# Editing a minibinder against a Streptomyces CopG domain protein

The target was a ribbon-helix-helix protein CopG domain-containing protein from Streptomyces.

Target sequence: MTAEFHMKLDEGMLGYFREIADEMAGRFGISRAEAVARVSERYGGTEISPYPDLMCHELPEFWAYGLYYYPDDAGRLPTGDADAGVDLARLRIRPRPPEDSPVWTLRGDLRGGGEA

Starting binder: MMKVKVRLDRELQIVHLSVEVNGKRYNFMMRAEIRTERRVREDAEAIMEMIKERDPSVNAKEVFERVLEELRRFVEENQ

Modelled complex:
Amino acid sequence: MTAEFHMKLDEGMLGYFREIADEMAGRFGISRAEAVARVSERYGGTEISPYPDLMCHELPEFWAYGLYYYPDDAGRLPTGDADAGVDLARLRIRPRPPEDSPVWTLRGDLRGGGEA
Amino acid sequence: MMKVKVRLDRELQIVHLSVEVNGKRYNFMMRAEIRTERRVREDAEAIMEMIKERDPSVNAKEVFERVLEELRRFVEENQ
């Protein structure tokens, strides 16, 4: 497996998804390998339009929030706007992809494997 | 003949919109969120511009109006 993400992406969209992964890593304190795995876990097999897809009209953190958190009970996620109605401390974090999942396409240093 | 379809993927929290016009199909992905009339109009305008840029022969006004109509229907059905 040599593809970084599990979607067919042209060069422009590859760059955009890399920005999303970088935003996840920096914002949520996870490795880039984990961020890439999370992107592929959620979007794998999805048909992505040639660059620029409408999704590119959003800043990468817009998509990063949805890939990391479940929406709240009202279906809300942070949008990057000042939205006092969304409390990050109360949002549930989506589970880390299983270590044996094929979505782990980057060689992160996965010391010891999963913790219980 | 122009076909516009909107589909919610609840597992992914994604809205997929497709426009088929002049024998070409265009797909767009948007995050599922509470959609206001302002955002619906902005998305319809952006979609119209993106399609017009790829195919200048389309009737841009018709694209905008048909996408806007389908997005409004989607919002109403998912309230």
């Amino acid at each position: 497996m040599t593809a970084e993400f599990h979607m067919k992406l042209d060069e422009g969209m590859l760059g955009y998804f890399r920005e999303i992964a970088d935003e996840m890593a920096g914002r949520f304190g996870i490795s880039r390998a984990e961020a890439v795995a999370r992107v592929s876990e959620r979007y794998g097999g999805t048909e992505i339009s040639p660059y620029p897809d409408l999704m590119c009209h959003e800043l990468p953190e817009f998509w990063a929030y949805g890939l990391y958190y479940y929406p709240d009970d009202a279906g809300r996620l942070p949008t990057g706007d000042a939205d006092a109605g969304v409390d990050l401390a109360r949002l549930r974090i989506r589970p880390r992809p299983p270590e044996d999942s094929p979505v782990w396409t980057l060689r992160g240093d996965l010391r010891g494997g999963g913790e219980a | 003949m122009m076909k516009v379809k909107v589909r919610l993927d609840r597992e992914l929290q994604i809205v997929h919109l497709s426009v088929e016009v002049n024998g070409k199909r265009y797909n767009f992905m948007m995050r599922a969120e509470i959609r206001t009339e302002r955002r619906v109009r902005e998305d319809a305008e952006a979609i119209m511009e993106m399609i017009k840029e790829r195919d200048p022969s389309v009737n841009a006004k018709e694209v905008f109006e048909r996408v806007l109509e389908e997005l409004r229907r989607f919002v109403e059905e998912n309230q």

Every structure, gain, loss and tie described here was computed rather than measured.

## p.Asn27Ser, p.Met30Phe and p.Arg54Lys

We began on the binder's third strand, where Asn27 hydrogen-bonded to target Glu47 and Ser49, and Met30 lay against target Leu54. From the binder's first helix, Arg54 bonded to the backbone of target Pro52. With serine, phenylalanine and lysine in their places, the variant underperformed in silico. No reliable complex emerged, so contacts could not explain why.

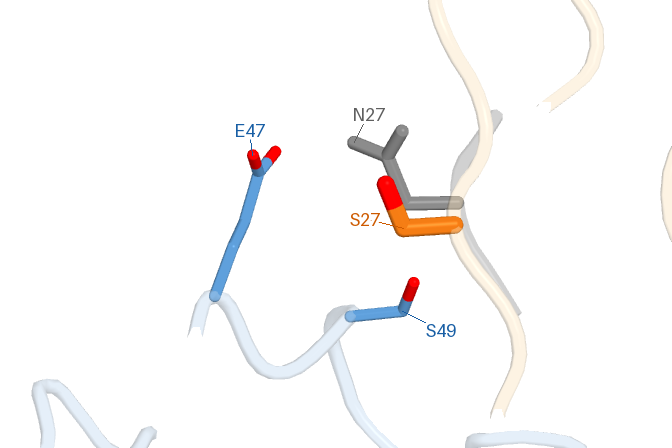
The p.Asn27Ser edit beside target Glu47 and Ser49, with the old side chain gray, the new one orange and target residues blue. In every panel, a dashed line is a polar contact in that particular model; only those that persist from model to model count as bonds in the text.

## p.Gln13Tyr, p.Ile14Tyr and p.Met50Arg

On the binder's second strand, tyrosines replaced Gln13 and Ile14, which touched target Pro71 and Tyr43, respectively. Helical Met50, against target Asp53 and Leu54, became arginine. This variant scored below the incumbent, still the starting design. Its placement was uncertain, leaving crowding as only a guess.

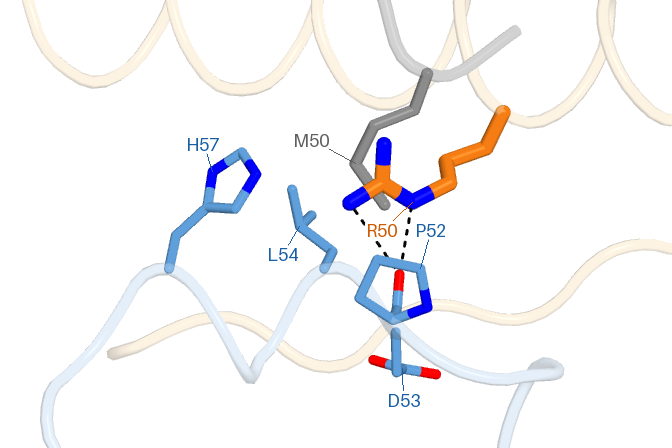
The p.Met50Arg edit near target Asp53, Leu54 and His57.

## p.Arg31Val

Arg31, on the binder's third strand, rested against target Phe62 and Thr79. Changing it to valine left the prediction about level, and the incumbent stayed. Valine touched target Glu58, Phe62 and Trp63, while binder Glu11 gained a salt bridge to target Arg42. Apparently one set of contacts compensated for another.

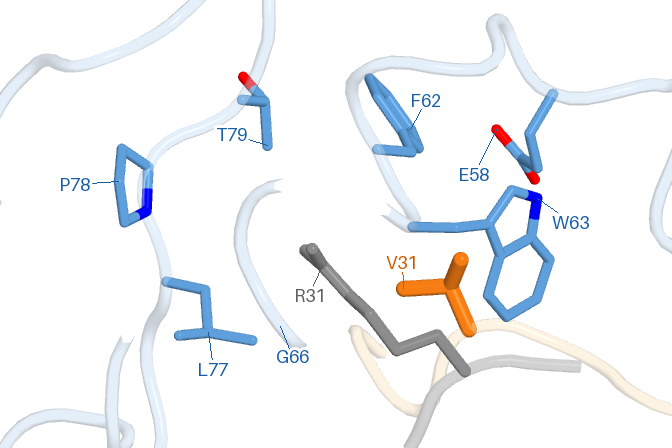
The p.Arg31Val edit among target Glu58, Phe62, Trp63 and Thr79.

## p.Leu12Asp, p.Asn27Trp and p.Arg31Val

The same valine was now joined by aspartate at binder Leu12, a loop residue against target Arg42, and tryptophan at Asn27, the partner of target Glu47. The result was a predicted loss, without a trustworthy pose. Since valine alone had been tolerated, suspicion fell on its companions or the combination.

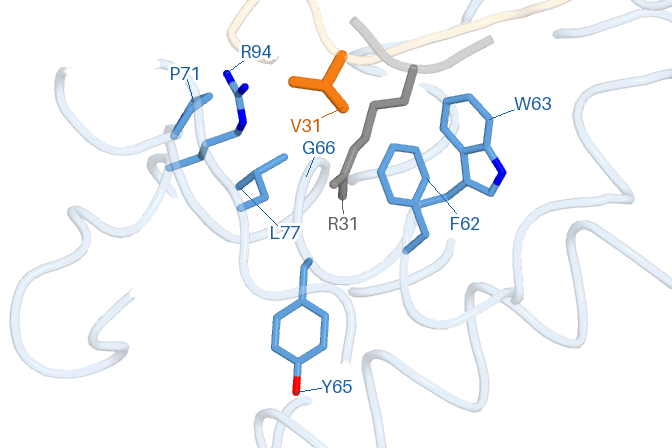
The p.Arg31Val edit with target Phe62, Trp63 and Leu77.

## p.Glu11Asp

Binder Glu11, a loop residue that only grazed target Arg42, was shortened by one carbon to aspartate. The modelled interface improved, making this the incumbent. Asp11 formed a salt bridge and a backbone hydrogen bond with target Arg94, which probably outweighed binder Ile14 losing its contact with target Tyr43. The same charge had found a different partner.

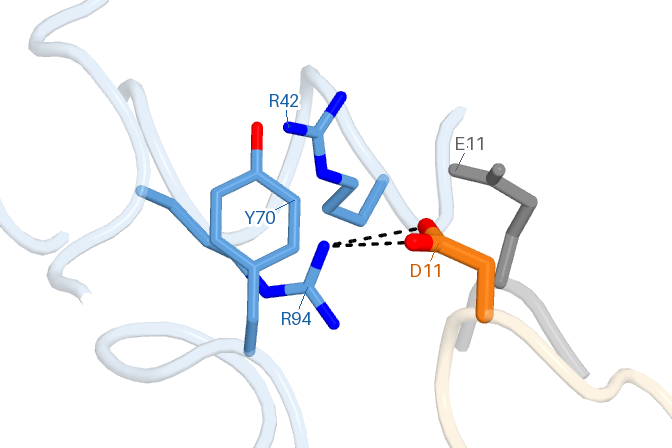
The p.Glu11Asp edit near target Arg42, Tyr70 and Arg94, with the old binder laid onto the new pose.

## p.Gln13Gly, p.Glu33Pro and p.Arg54Asp

Binder Gln13, now against target Pro71, Gly75 and Leu77, became glycine. Loop residue Glu33, skimming target Arg76, Leu77 and Thr79, became proline. Arg54, now bonded to target Pro50's backbone, became aspartate. The variant came out far behind in the prediction, with no dependable pose. Altered backbone flexibility or the reversed charge may have contributed.

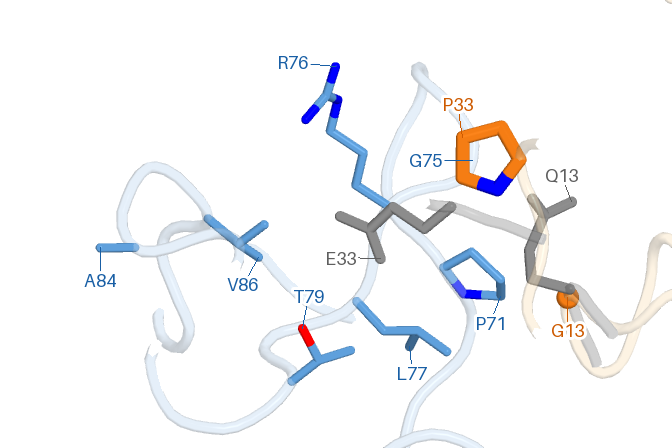
The p.Gln13Gly and p.Glu33Pro edits near target Pro71, Gly75, Leu77 and Thr79.

## p.Leu12Phe, p.Arg31Gly and p.Glu33Gln

Phenylalanine replaced binder Leu12, then touching target Arg42 and Tyr43. Glycine replaced Arg31 beside target Phe62 and Thr79, and glutamine replaced the loosely engaged Glu33. Together they outperformed the incumbent in silico and were carried forward.

Phe12 nestled against target Arg42, Leu67 and Arg94, Gln33 bonded to target Leu77's backbone, and Gly31 made little contact. Binder Asp9 and His16 also engaged target Arg42. These additions plausibly offset the missing arginine, though no edit could take sole credit.

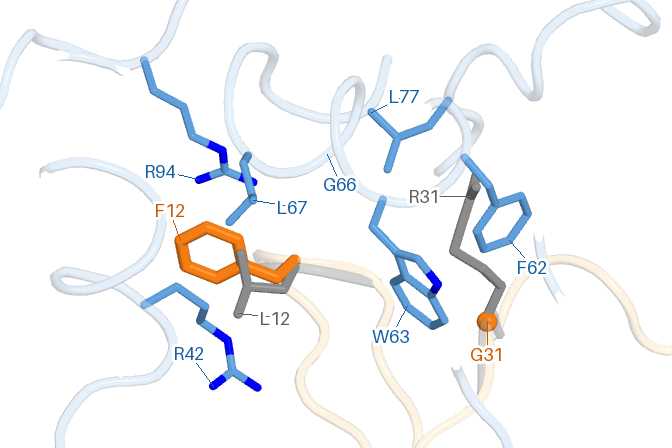
The p.Leu12Phe and p.Arg31Gly edits among target Arg42, Phe62, Leu67 and Arg94.

## p.Met29Gln

Met29, on the binder's third strand, lay against target Tyr43 and Met55, with backbone hydrogen bonds to target Asp53 and Met55. Glutamine here scored below the incumbent. It kept only the Met55 interactions, and binder Ile14 lost a recently regained contact with target Tyr43. A polar amide probably suited this greasy patch less well.

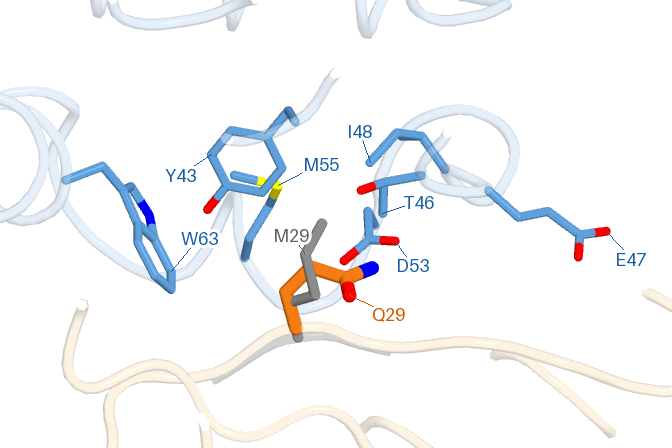
The p.Met29Gln edit beside target Tyr43, Asp53 and Met55.

## p.His16Glu, p.Met29Gln and p.Arg54Gln

That glutamine returned with two companions. Binder His16, hydrogen-bonded from the second strand to target Arg42, became glutamate, and Arg54, bonded to target Pro50, became glutamine. The modelled interface deteriorated. Glu16 formed a salt bridge with target Arg42, but Gln29 touched target Tyr43 and Met55 without backbone bonds, and Gln54 scarcely reached Pro50. The lost bonds may have outweighed the bridge.

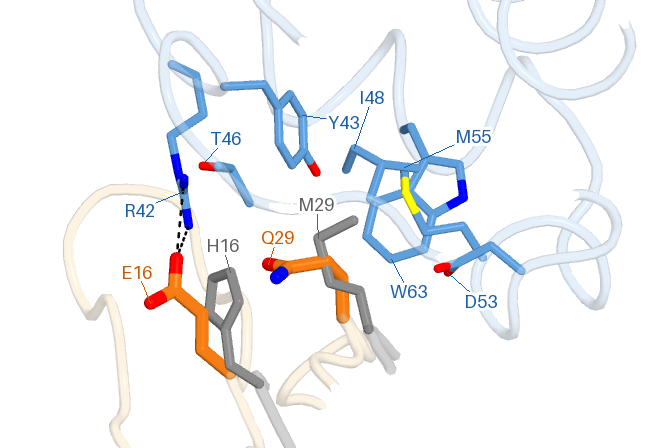
The p.Met29Gln and p.His16Glu edits near target Arg42, Tyr43 and Met55.

## p.Ile34Gln, p.Ala46Met and p.Arg54Pro

Binder Ile34 brushed target Phe62 from a loop, helical Ala46 brushed target Leu54 and His57, and Arg54 held target Pro50. Substituting glutamine, methionine and proline brought a predicted loss. Gln34 bonded to target Thr79 and Met46 pressed against target Leu54 and His57, but Pro54 had no lasting contact. Proline may also have strained the helix.

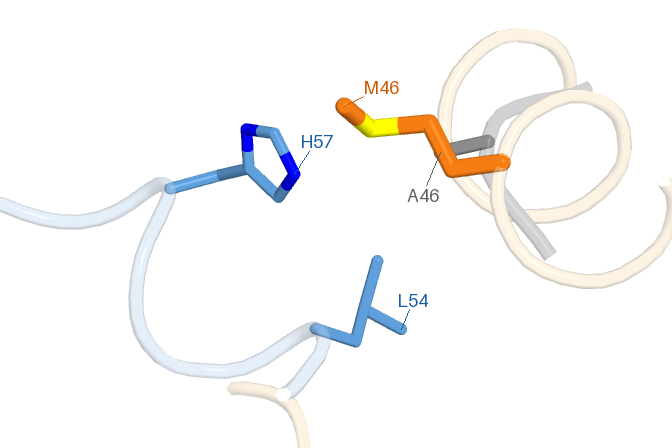
The p.Ala46Met edit beside target Leu54 and His57.

## p.Asn27Ala, p.Gly31Trp and p.Arg39Lys

Alanine replaced binder Asn27, bonded to target Glu47. Tryptophan replaced Gly31, which hardly met target Phe62 and Trp63, and lysine replaced helical Arg39, paired with target Glu58. The variant underperformed in silico. Tryptophan made broad contact and lysine kept the salt bridge, but the Glu47 hydrogen bond vanished and binder Arg7 approached target Arg42. Either that loss or charge repulsion could have mattered.

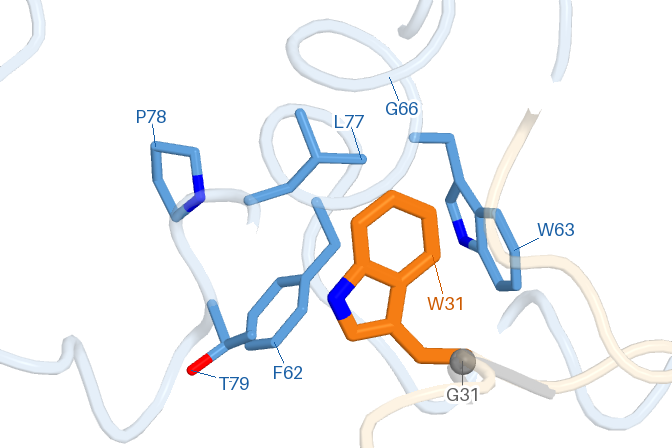
The p.Gly31Trp edit among target Phe62, Trp63, Leu77 and Thr79.

## p.His16Glu, p.Met29Gln and p.Gly31Arg

Binder His16, at target Arg42, again became glutamate, and Met29, at target Tyr43 and Met55, glutamine. The barely engaged Gly31 reverted to arginine. This variant came out far ahead in the prediction and became the incumbent.

Glu16 paired with target Arg42, and Gln29 lay against target Tyr43 and Met55. Arg31 recovered its original packing and added salt bridges to target Glu58 and Asp81, so charge matching was the likely benefit. The earlier variant with Glu16 and Gln29 had lacked both Arg31 and Arg54, so the comparison isolated neither arginine.

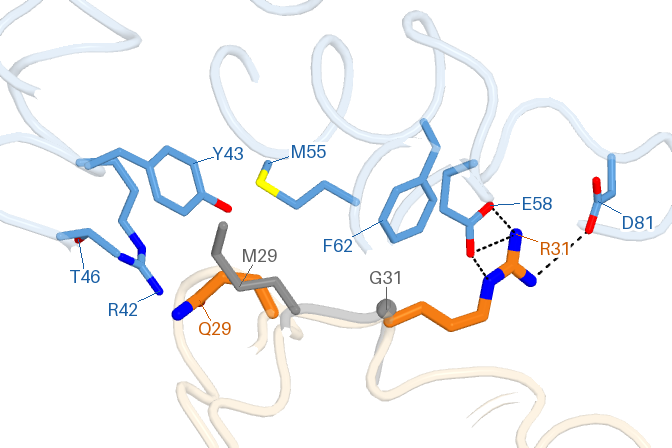
The p.Met29Gln and p.Gly31Arg edits with target Tyr43, Met55, Glu58, Phe62 and Asp81.

## p.Arg25Lys, p.Asn27Arg and p.Met30Trp

Along the binder's third strand, Arg25 grazed target Glu47, Asn27 bonded to it, and Met30 touched target Leu54. With lysine, arginine and tryptophan there, the variant scored far below the incumbent. It could not be placed reliably; perhaps the two bulkier side chains did not fit.

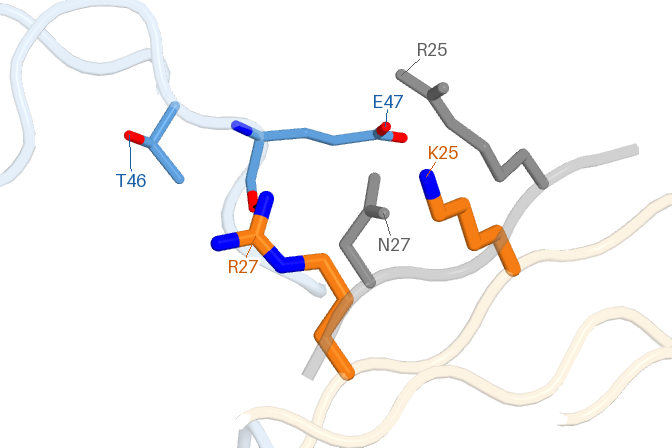
The p.Asn27Arg and p.Arg25Lys edits near target Thr46 and Glu47.

## p.Ile14Val, p.Phe28Tyr and p.Met50Leu

Binder Ile14, now against target Phe62 and Trp63, became valine. Phe28 and Met50, both against target Leu54, became tyrosine and leucine. A large predicted loss followed. Tyr28 kept its contact, but Val14 and Leu50 hardly reached the target, and binder Arg31 lost target Asp81. Even conservative edits, taken together, seemed to loosen the fit.

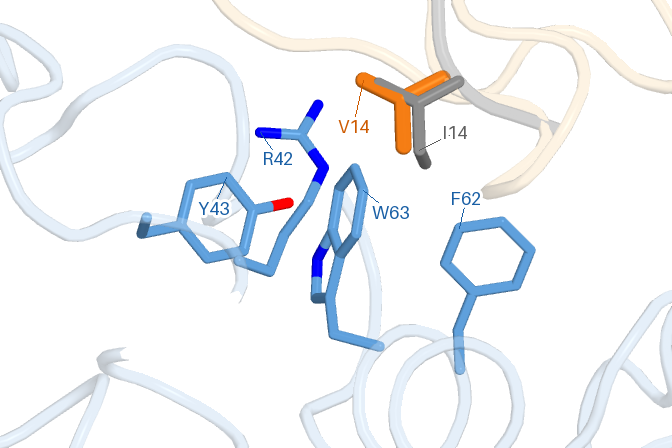
The p.Ile14Val edit among target Arg42, Tyr43, Phe62 and Trp63.

## p.Arg10Lys, p.Glu16Trp and p.Arg39Asn

Binder Arg10, a loop residue skimming target Pro71, became lysine. Glu16 and Arg39, paired with target Arg42 and Glu58, became tryptophan and asparagine. The modelled interface deteriorated sharply. No convincing complex remained to inspect, but removing charged partners from both sites was a plausible cause.

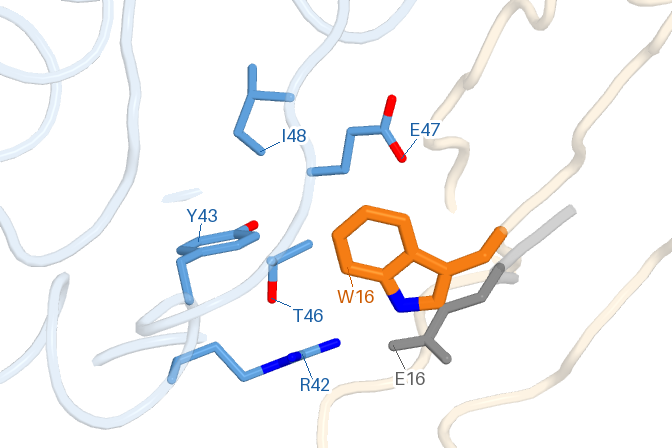
The p.Glu16Trp edit near target Arg42, Tyr43 and Thr46.

## p.Arg10Glu, p.Phe12Arg and p.Met30His

Here glutamate replaced the binder's peripheral Arg10, arginine replaced Phe12 against target Arg42, Leu67 and Arg94, and histidine replaced Met30 against target Leu54. The variant fell far behind in the prediction. Its pose was unresolved, although an arginine beside two target arginines might have been repelled.

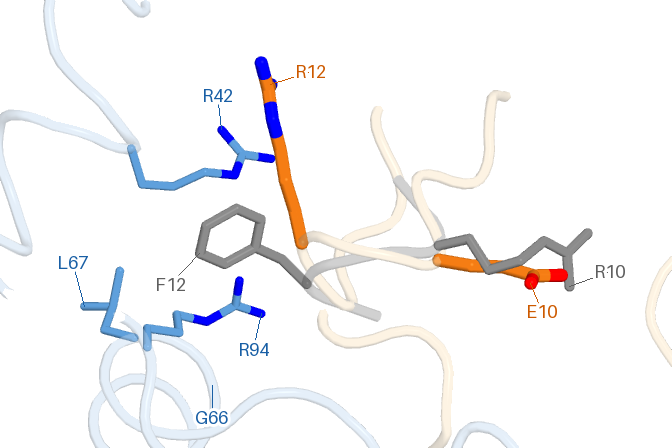
The p.Phe12Arg and p.Arg10Glu edits near target Arg42, Leu67 and Arg94, with the variant laid onto the earlier design's pose.

## p.Glu16Asp, p.Gln29Gly and p.Arg54Asn

Binder Glu16 paired with target Arg42, Gln29 touched target Tyr43 and Met55, and Arg54 rested on target Pro50. Shortened to aspartate, glycine and asparagine, they gave a variant that underperformed heavily in silico. Lost reach was a possible reason, with no credible pose to confirm it.

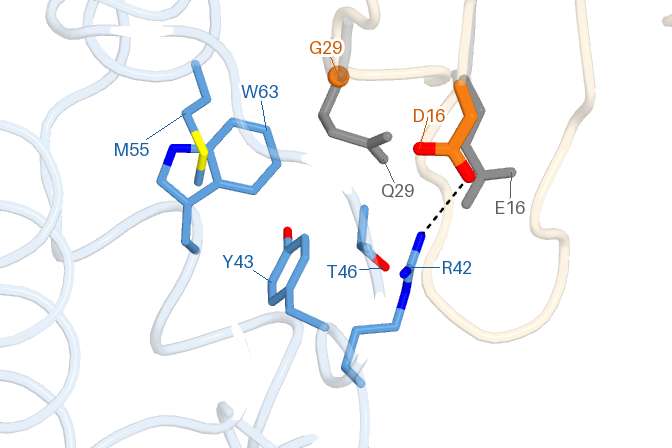
The p.Gln29Gly and p.Glu16Asp edits beside target Arg42, Tyr43 and Met55.

## What the predictions favored

The best design carried p.Glu11Asp, p.Leu12Phe, p.His16Glu, p.Met29Gln and p.Glu33Gln, with Arg31 restored, and scored far above the start in silico.

Final binder: MMKVKVRLDRDFQIVELSVEVNGKRYNFQMRAQIRTERRVREDAEAIMEMIKERDPSVNAKEVFERVLEELRRFVEENQ

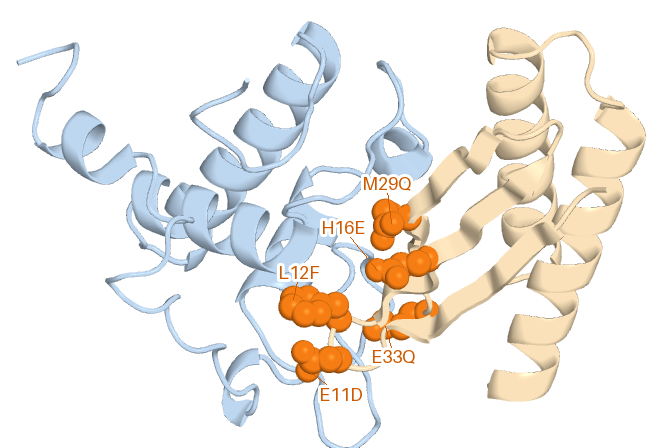
The whole final complex, with the target pale blue, the binder pale orange and side chains that differ from the start as orange spheres.

The predictions favored matched charges around close packing. Acidic binder residues at 9 and 16 met target Arg42, and aspartate at 11, the only edit to help in isolation, met target Arg94. Binder arginines at 31 and 39 faced target Glu58, with Arg31 also reaching target Asp81, though earlier designs tolerated smaller residues at 31.

For packing, the favored binder set aromatic Phe12 against target Leu67 and nearby arginines, Ile14 against target Phe62 and Trp63, and hydrophobic Phe28, Met30, Ile47 and Met50 around target Leu54. Its amides at 27 and 33 hydrogen-bonded to target Glu47 and Leu77. Glutamine at 29 was accommodated in combination, but alone it trailed methionine.

The predictions disfavored variants that put a charge at binder position 12, shrank Ile14, or replaced Asn27, Met30, Met50 or Arg54. Those edits always came with others, so they marked risks to avoid rather than separately established causes.